Nanobody substitutions against a HIT domain-containing protein

Target, a HIT domain-containing protein from the Terrabacteria group: MCVDGRPEEFEFGIRILSTEETDAYLQKQGWTRGYSVVIWRGRHVAEPMELAEAEAAAYWRDLLRVGRAIDTYFRPMKVNLEIHGNTIPHLHTHVLPRHRLDPIPAPEPAPFPEDELRLDAKALRSLLAR

Starting nanobody: QVQLVESGGGLVQPGGSLRLSCAASGFTFSILVMGWYRQAPGKQRELVARFFSFGSTDYADSVKGRFTISGDNAKNTVYLQMNSLKPEDTAVYYCNAISGPGLNDYDAKEYWGQGTQVTVSS

A model of the two together, with the target as the first chain:
Amino acid sequence: MCVDGRPEEFEFGIRILSTEETDAYLQKQGWTRGYSVVIWRGRHVAEPMELAEAEAAAYWRDLLRVGRAIDTYFRPMKVNLEIHGNTIPHLHTHVLPRHRLDPIPAPEPAPFPEDELRLDAKALRSLLAR
Amino acid sequence: QVQLVESGGGLVQPGGSLRLSCAASGFTFSILVMGWYRQAPGKQRELVARFFSFGSTDYADSVKGRFTISGDNAKNTVYLQMNSLKPEDTAVYYCNAISGPGLNDYDAKEYWGQGTQVTVSS
Repeated sequence: MCVDGRPEEFEFGIRILSTEETDAYLQKQGWTRGYSVVIWRGRHVAEPMELAEAEAAAYWRDLLRVGRAIDTYFRPMKVNLEIHGNTIPHLHTHVLPRHRLDPIPAPEPAPFPEDELRLDAKALRSLLAR
Repeated sequence: QVQLVESGGGLVQPGGSLRLSCAASGFTFSILVMGWYRQAPGKQRELVARFFSFGSTDYADSVKGRFTISGDNAKNTVYLQMNSLKPEDTAVYYCNAISGPGLNDYDAKEYWGQGTQVTVSS
């Protein structure tokens, strides 16, 4: 399999935006009309926090452009921006117009132990102060 | 049925080269990611190299500059050119592919080949 480059159409989607940093594809199938995926097109990056500041700004700008277009055209109740990548680890963001969401079954959350929570908060604050 | 068939493994002296091939067949959807992992006895399987159909490649640090992944879309085949081989490259090398109708975690499936042995013996 060769690198496909930046085609106007894959089997899964039709390109609706192409910038220096990203391509966005309107998906041909999915749970909701207007579902799109914005794909990072630079060097391989698995996680959004691996992006340099200028890269992250460009990525976010393109995400917002796609989100605004979807919001304007489909008039959804919400636009969800979801970054997963458990199966395909190269950075991409799902842009999902939501008109009505069914509840997803999930385990009930439980409170974390208070002492551990306070230590974690202190440690995280220290890392973020750097 | 879906098949990933590796070839090209074998025994080679340090400093030598091998070229692995993985031919893919039977896929219903386009292959979105294709690449190679390896596992030495007593160790966890680790990434060697992969590339994404939408434009990027990823190499383990330990192989950068020595290994090159490439592909041939017409043949649905990926290659791993392994140069300057070292004893620590000794492992079973597995072809890996991810295919699905889209990038959604629920829709895409991961597939593995049977593996091919690479032995670098001094």

The site consists mostly of target loops, with a few strand residues. The nanobody's CDR1 meets target Met1, Glu11, Phe12 and Ile88. CDR2 lies along the target's N-terminus and sets aromatic rings against Phe10, Ile39, His44 and the Ile88 to His90 stretch. CDR3 reaches target Val37 and the loop around Asn86 and Thr87.

All structures and binding outcomes here are computational predictions, and none comes from an assay. Residues are numbered sequentially along each chain, without an antibody scheme. Each step modifies the running best, initially the starting nanobody, and is compared with it.

1. F54R in CDR2 and P101L in CDR3 together rank worse and are dropped. Binder Phe54 sits among target Phe10, Ile39, Ile88 and His90, with its backbone hydrogen bonded to Arg41, while binder Pro101 only grazes target Phe12 and Gln29. The variant cannot be placed reliably, so its contacts are unknown. Burying a charge in a largely hydrophobic pocket is a plausible cost, although the two substitutions are not separated.

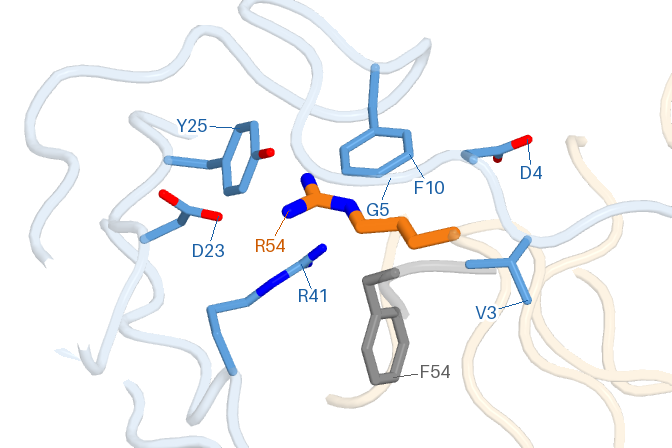
F54R with the variant laid onto the earlier pose, showing the old side chain in gray, the new in orange and target residues, including Phe10, Tyr25 and Arg41, in blue. Dashes in these pictures mark polar contacts in a single prediction; some don't hold up in repeat predictions, and the text doesn't count them.

2. With I31Y in CDR1 and D105L in CDR3, the nanobody is less likely to bind, by the model, and neither is kept. Binder Ile31 rests against target Met1, and binder Asp105 hydrogen bonds to target Asn86 and Thr87. No dependable pose emerges. Leucine cannot make side-chain hydrogen bonds to that loop, but the bulk of tyrosine could also be responsible.

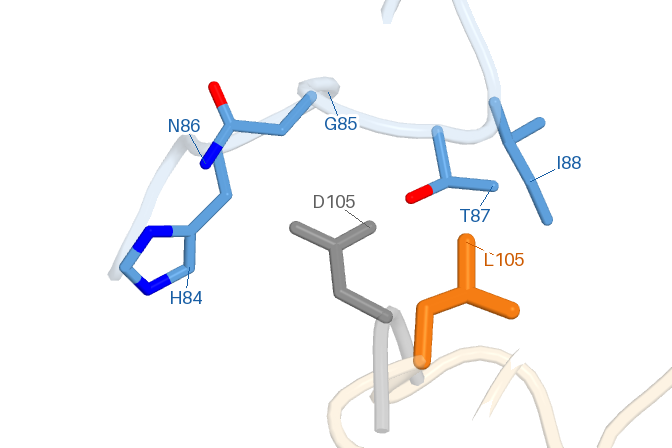
D105L beside the target stretch from His84 to Ile88.

3. F52N, alone in CDR2, ranks worse, so phenylalanine stays. Its ring lies against target His44, Pro89 and His90, and both histidine and proline make good partners for an aromatic face. The variant's placement is uncertain, but the smaller, polar asparagine probably cannot cover this surface.

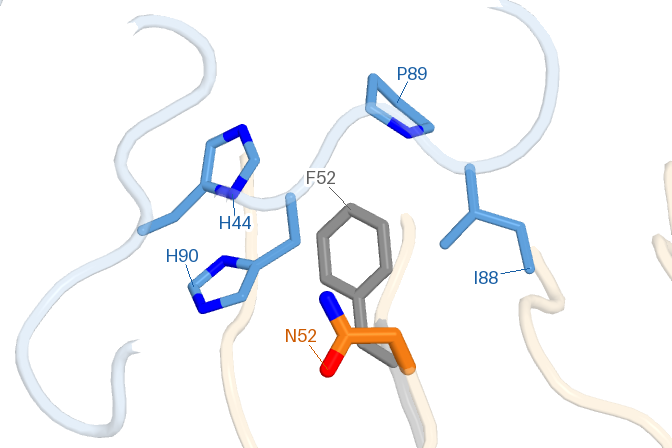
F52N with the variant laid onto the earlier pose, near target His44, Ile88, Pro89 and His90.

4. Pairing S53E in CDR2 with I98R in CDR3 gives a design that ranks worse and is set aside. Binder Ser53 touches target Met1, and binder Ile98 leans on target Thr87 and Ile88. Both substitutions bring longer, charged side chains to fairly nonpolar contacts, so either might interfere. There is no trustworthy pose to distinguish them.

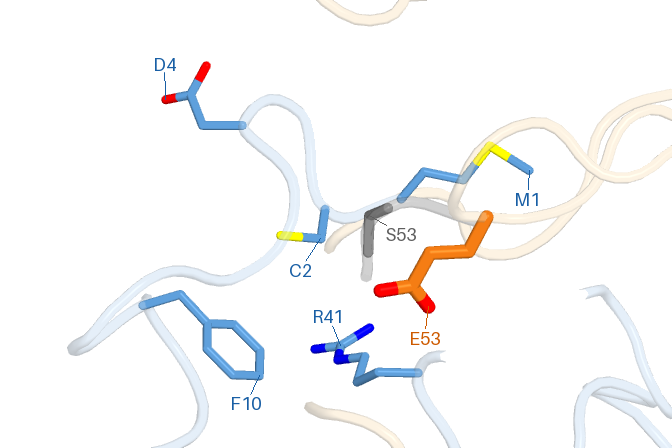
S53E among target Met1, Cys2, Asp4, Phe10 and Arg41.

5. S30K in CDR1 and D105Q in CDR3 make binding less likely, by the model, and are discarded. Binder Ser30 hydrogen bonds to target Glu11. Lysine could in principle pair with that carboxylate, but the variant has no well-defined pose. As in step 2, binder Asp105 is replaced, which hints that its short acidic side chain suits the target loop at Asn86 and Thr87. Neither step changes it alone, however.

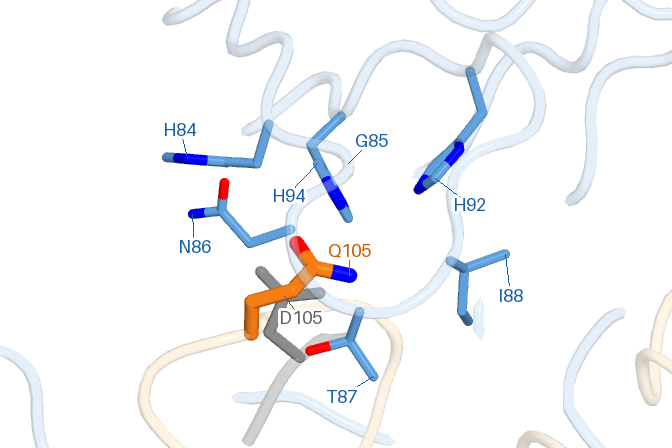
D105Q near target Asn86, Thr87, His92 and His94.

6. The CDR1 substitution L32D ranks worse, leaving the starting nanobody as the running best. Binder Leu32 makes hydrophobic contact with target Phe12 and Ile88. Although the variant cannot be positioned with confidence, aspartate would hold its charge close to the backbone, probably with little chance of reaching water past these nonpolar neighbors.

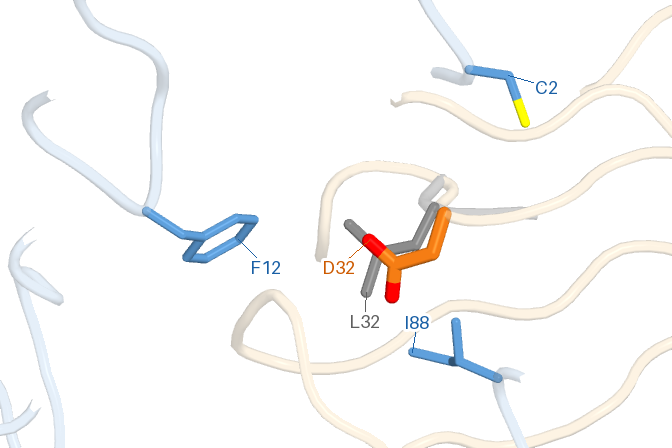
L32D with target Cys2, Phe12 and Ile88.

7. S30G in CDR1 and Y106R in CDR3 rank better, and both enter the running best. Binder Gly30 gives up the hydrogen bonds to target Glu11. Binder Arg106 donates one to the backbone of target Pro107, where tyrosine had no lasting contact. Elsewhere, binder Phe52 reaches target Ile88, and binder Ser56 and Pro101 gain hydrogen bonds to target Arg41 and Gln29, respectively. Binder Ile98 and Asp105 lose some contact with the target's Thr87 and Ile88. The benefit may come from the arginine, glycine's flexibility or the wider adjustment.

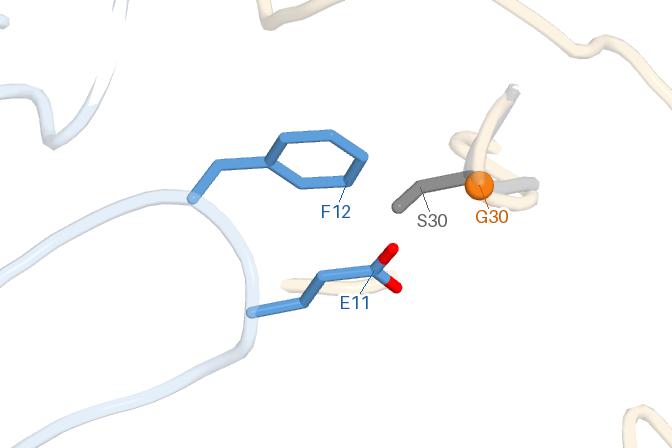
S30G with the old binder laid onto the new pose, beside target Glu11 and Phe12.

8. T57G in CDR2 is less likely to bind, by the model, and is not retained. Binder Thr57 only brushes target His44, and the variant yields no reliable pose, so contacts do not explain the result. Glycine may loosen the backbone that supports the neighboring CDR2 residues.

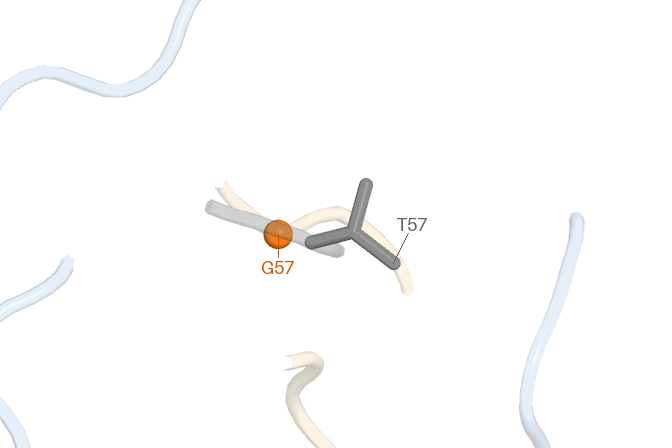
T57G, with no target residue close enough to be drawn.

9. V33L in CDR1 ranks better and is carried forward. Binder Val33 sits against target Ile88, whereas leucine lightly skims Thr87, Ile88 and Pro89. Binder Asp105 also loses its packing against target Asn86 and its hydrogen bond to that residue's backbone. These contact changes offer no clear reason for the improvement.

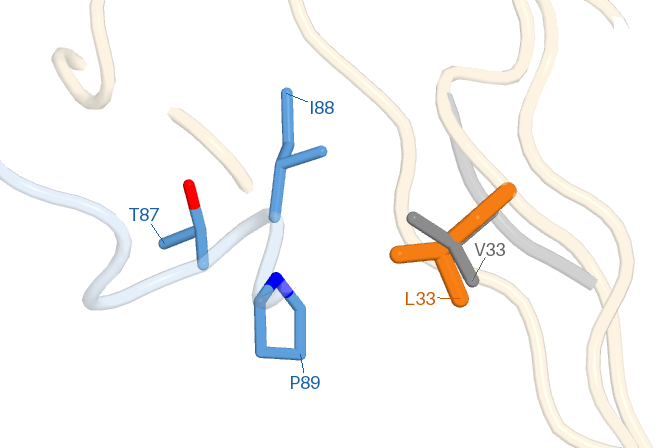
V33L next to target Thr87, Ile88 and Pro89.

10. A design with G55K in CDR2 and L103M in CDR3 ranks far worse and is dropped. Binder Gly55 lies just within reach of target Gly5 and Arg41, while binder Leu103 nestles against target Phe12, Val37 and Ile88. The model settles on no convincing arrangement for the variant. Lysine may strain or crowd the CDR2 turn, or flexible methionine may fit the patch less well than branched leucine.

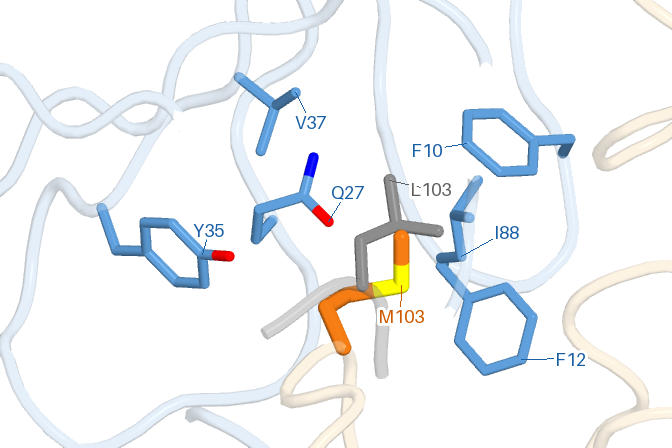
L103M with the variant laid onto the earlier pose, near target Phe10, Phe12, Val37 and Ile88.

11. N104H in CDR3 ranks about the same, and the running best keeps asparagine. Binder Asn104 has only marginal contact with target Tyr35, His94 and Pro109. Histidine lies against target Trp31 and His94 and hydrogen bonds to Glu82, and binder Phe51, Pro101 and Asp105 also gain contacts. The added interactions bring no predicted advantage, perhaps because removing water from polar groups offsets them.

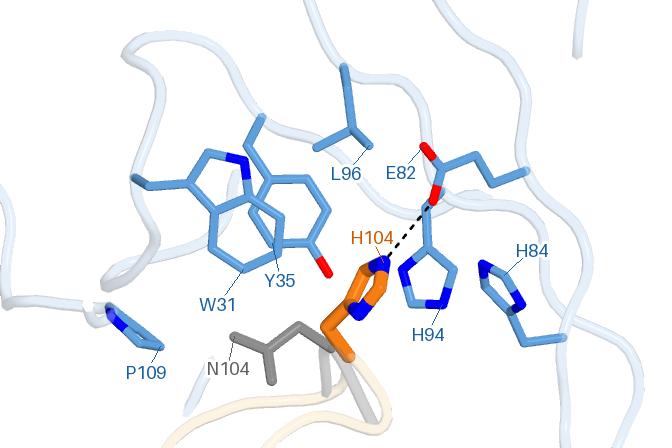
N104H among target Trp31, Tyr35, Glu82, His94 and Pro109.

12. The adjacent CDR1 substitutions I31L and L32K leave the ranking essentially unchanged and are not adopted. Either side chain at binder position 31 merely grazes target Glu11 and Phe12. Binder Lys32 keeps contact with target Ile88 but loses Phe12, while binder Leu103 gains target Phe10 and binder Asp105 gains hydrogen bonds to target Asn86. Unlike the aspartate of step 6, lysine has a long hydrocarbon stem, which may stand in for leucine while its charge stays exposed.

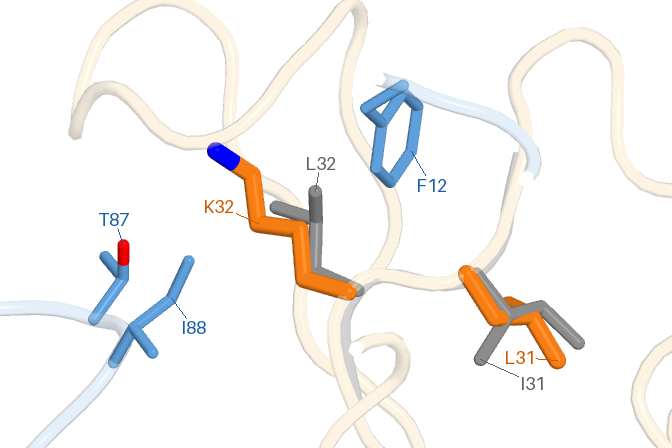
L32K and I31L with target Phe12, Thr87 and Ile88.

13. With P101K in CDR3, the nanobody is more likely to bind, by the model, and becomes the running best. The backbone hydrogen bond from binder Pro101 to target Gln29 gives way to a salt bridge between the lysine and target Glu108. This charge pairing appears to outweigh the contacts lost elsewhere: binder Asp105 and Ala108 with target Thr87, and binder Arg106 with target Pro107.

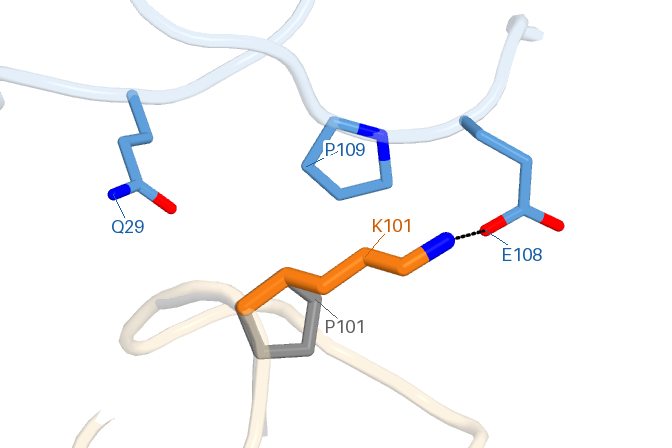
P101K near target Gln29, Glu108 and Pro109.

14. T57K and D58N, both in CDR2, rank better and are kept. Where binder Thr57 hardly met target His44, Lys57 forms a salt bridge with target Asp4. Binder Asn58 preserves aspartate's hydrogen bond and packing with target His44. Binder Ser53 and Gly55 gain backbone-to-backbone hydrogen bonds with target Val3, and framework Asn73 gains contact with target Met1. Closer pairing with the target's N-terminus probably helps, although neither substitution can be credited alone.

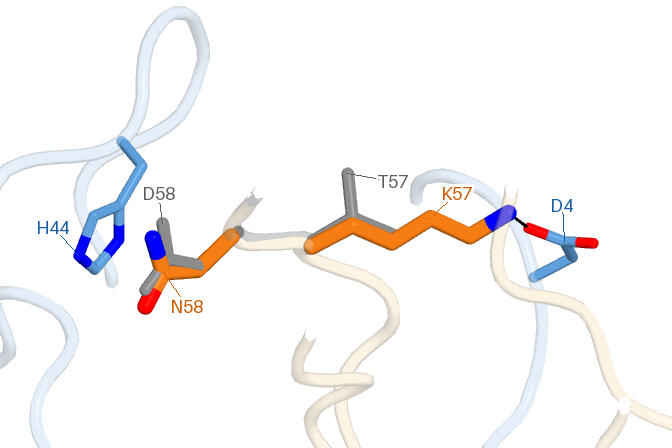
D58N and T57K beside target Asp4 and His44.

15. L32I in CDR1 with the reversion R106Y in CDR3 ranks far worse, so both are rejected. Binder Ile32 touches target Phe12 and Ile88 just as leucine does. Binder Arg106 by now only skims target His84, while tyrosine rests on target Trp31. Binder Lys101, Leu103 and Asp105 gain contacts, but binder Phe52, Ser56 and Asn104 lose interactions with target His44, His90 and Tyr35, respectively. The disturbance around the histidines may be the cost, and either substitution could cause it.

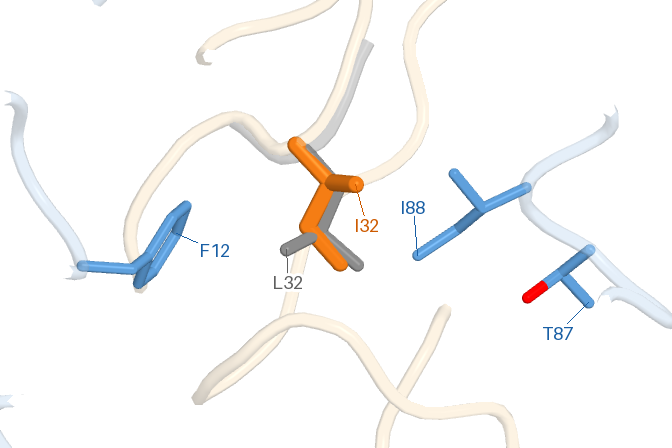
L32I with target Phe12, Thr87 and Ile88.

16. D107N in CDR3 is about as likely to bind, by the model, and is not carried forward. Binder Asp107 sits near the like charge of target Glu108, and asparagine replaces that repulsion with a hydrogen bond. The exchange may matter little because water or binder Lys101 already tempers the repulsion.

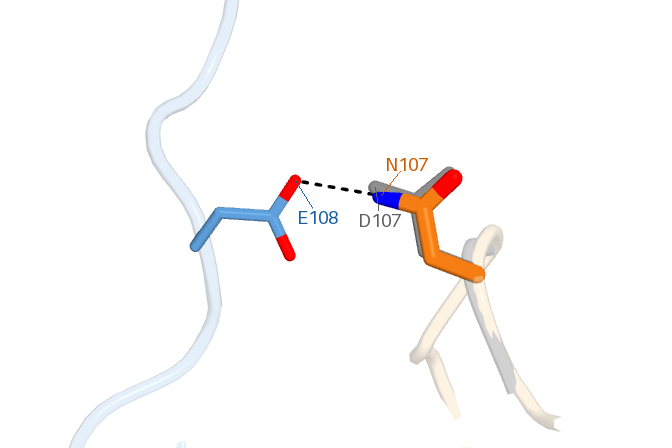
D107N beside target Glu108.

17. Combining F51D in CDR2 with L103Y in CDR3 ranks far worse, and the running best stands. Binder Phe51 covers target Cys2, Val3 and Asp4, whereas aspartate keeps only the Cys2 contact and puts a negative charge near Asp4. Binder Tyr103 retains target Phe12 and Ile88 but trades Val37 for Phe10. Although binder Leu33 gains target Ile88, CDR2 loses its backbone pairing with target Val3 and its hydrogen bond from Ser56 to target His90. Repulsion at the target's N-terminus is a plausible cause, but the tyrosine may contribute.

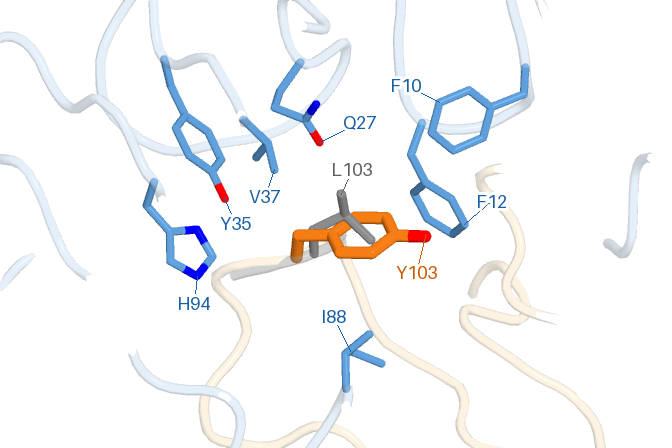
L103Y among target Phe10, Phe12, Tyr35, Val37 and Ile88.

The overall best is the design from step 14, which carries S30G, V33L, T57K, D58N, P101K and Y106R. It ranks far better than the starting nanobody, and its interface is predicted with confidence.

Final nanobody: QVQLVESGGGLVQPGGSLRLSCAASGFTFGILLMGWYRQAPGKQRELVARFFSFGSKNYADSVKGRFTISGDNAKNTVYLQMNSLKPEDTAVYYCNAISGKGLNDRDAKEYWGQGTQVTVSS

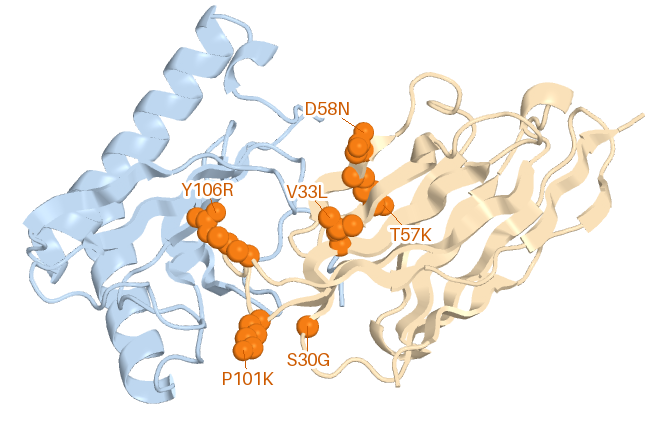
The whole final complex, with the target in pale blue, the binder in pale orange and side chains that differ from the start as orange spheres.

Against this target, the predictions favor a hydrophobic center built around target Ile88. Binder Phe52 and Phe54 supply aromatic rings near target His90, and binder Leu32 and Leu103 supply aliphatic contact with target Phe12. Single substitutions support Phe52 and Leu32, while the evidence for the others comes from pairs. Along the target's N-terminus, the favored arrangement has a nonpolar binder Phe51 and the small Ser53 and Gly55, whose backbones pair with target Val3.

Around that center, the predictions favor positive side chains facing target acids: binder Lys101 at target Glu108, and binder Lys57 at target Asp4, accompanied by a neutral Asn58 that hydrogen bonds to target His44. They also favor binder Leu33 and the combination of Gly30 with Arg106, for less evident reasons.

The predictions argue against a small polar residue at binder position 52, aspartate at 32 and glycine at 57. Paired substitutions also suggest caution with charges at binder positions 51, 53, 54, 55 and 98, with replacing Leu103 or Asp105, and with combining Ile32 and Tyr106. Extra contacts alone, as at binder positions 104 and 107, are not enough to improve predicted binding.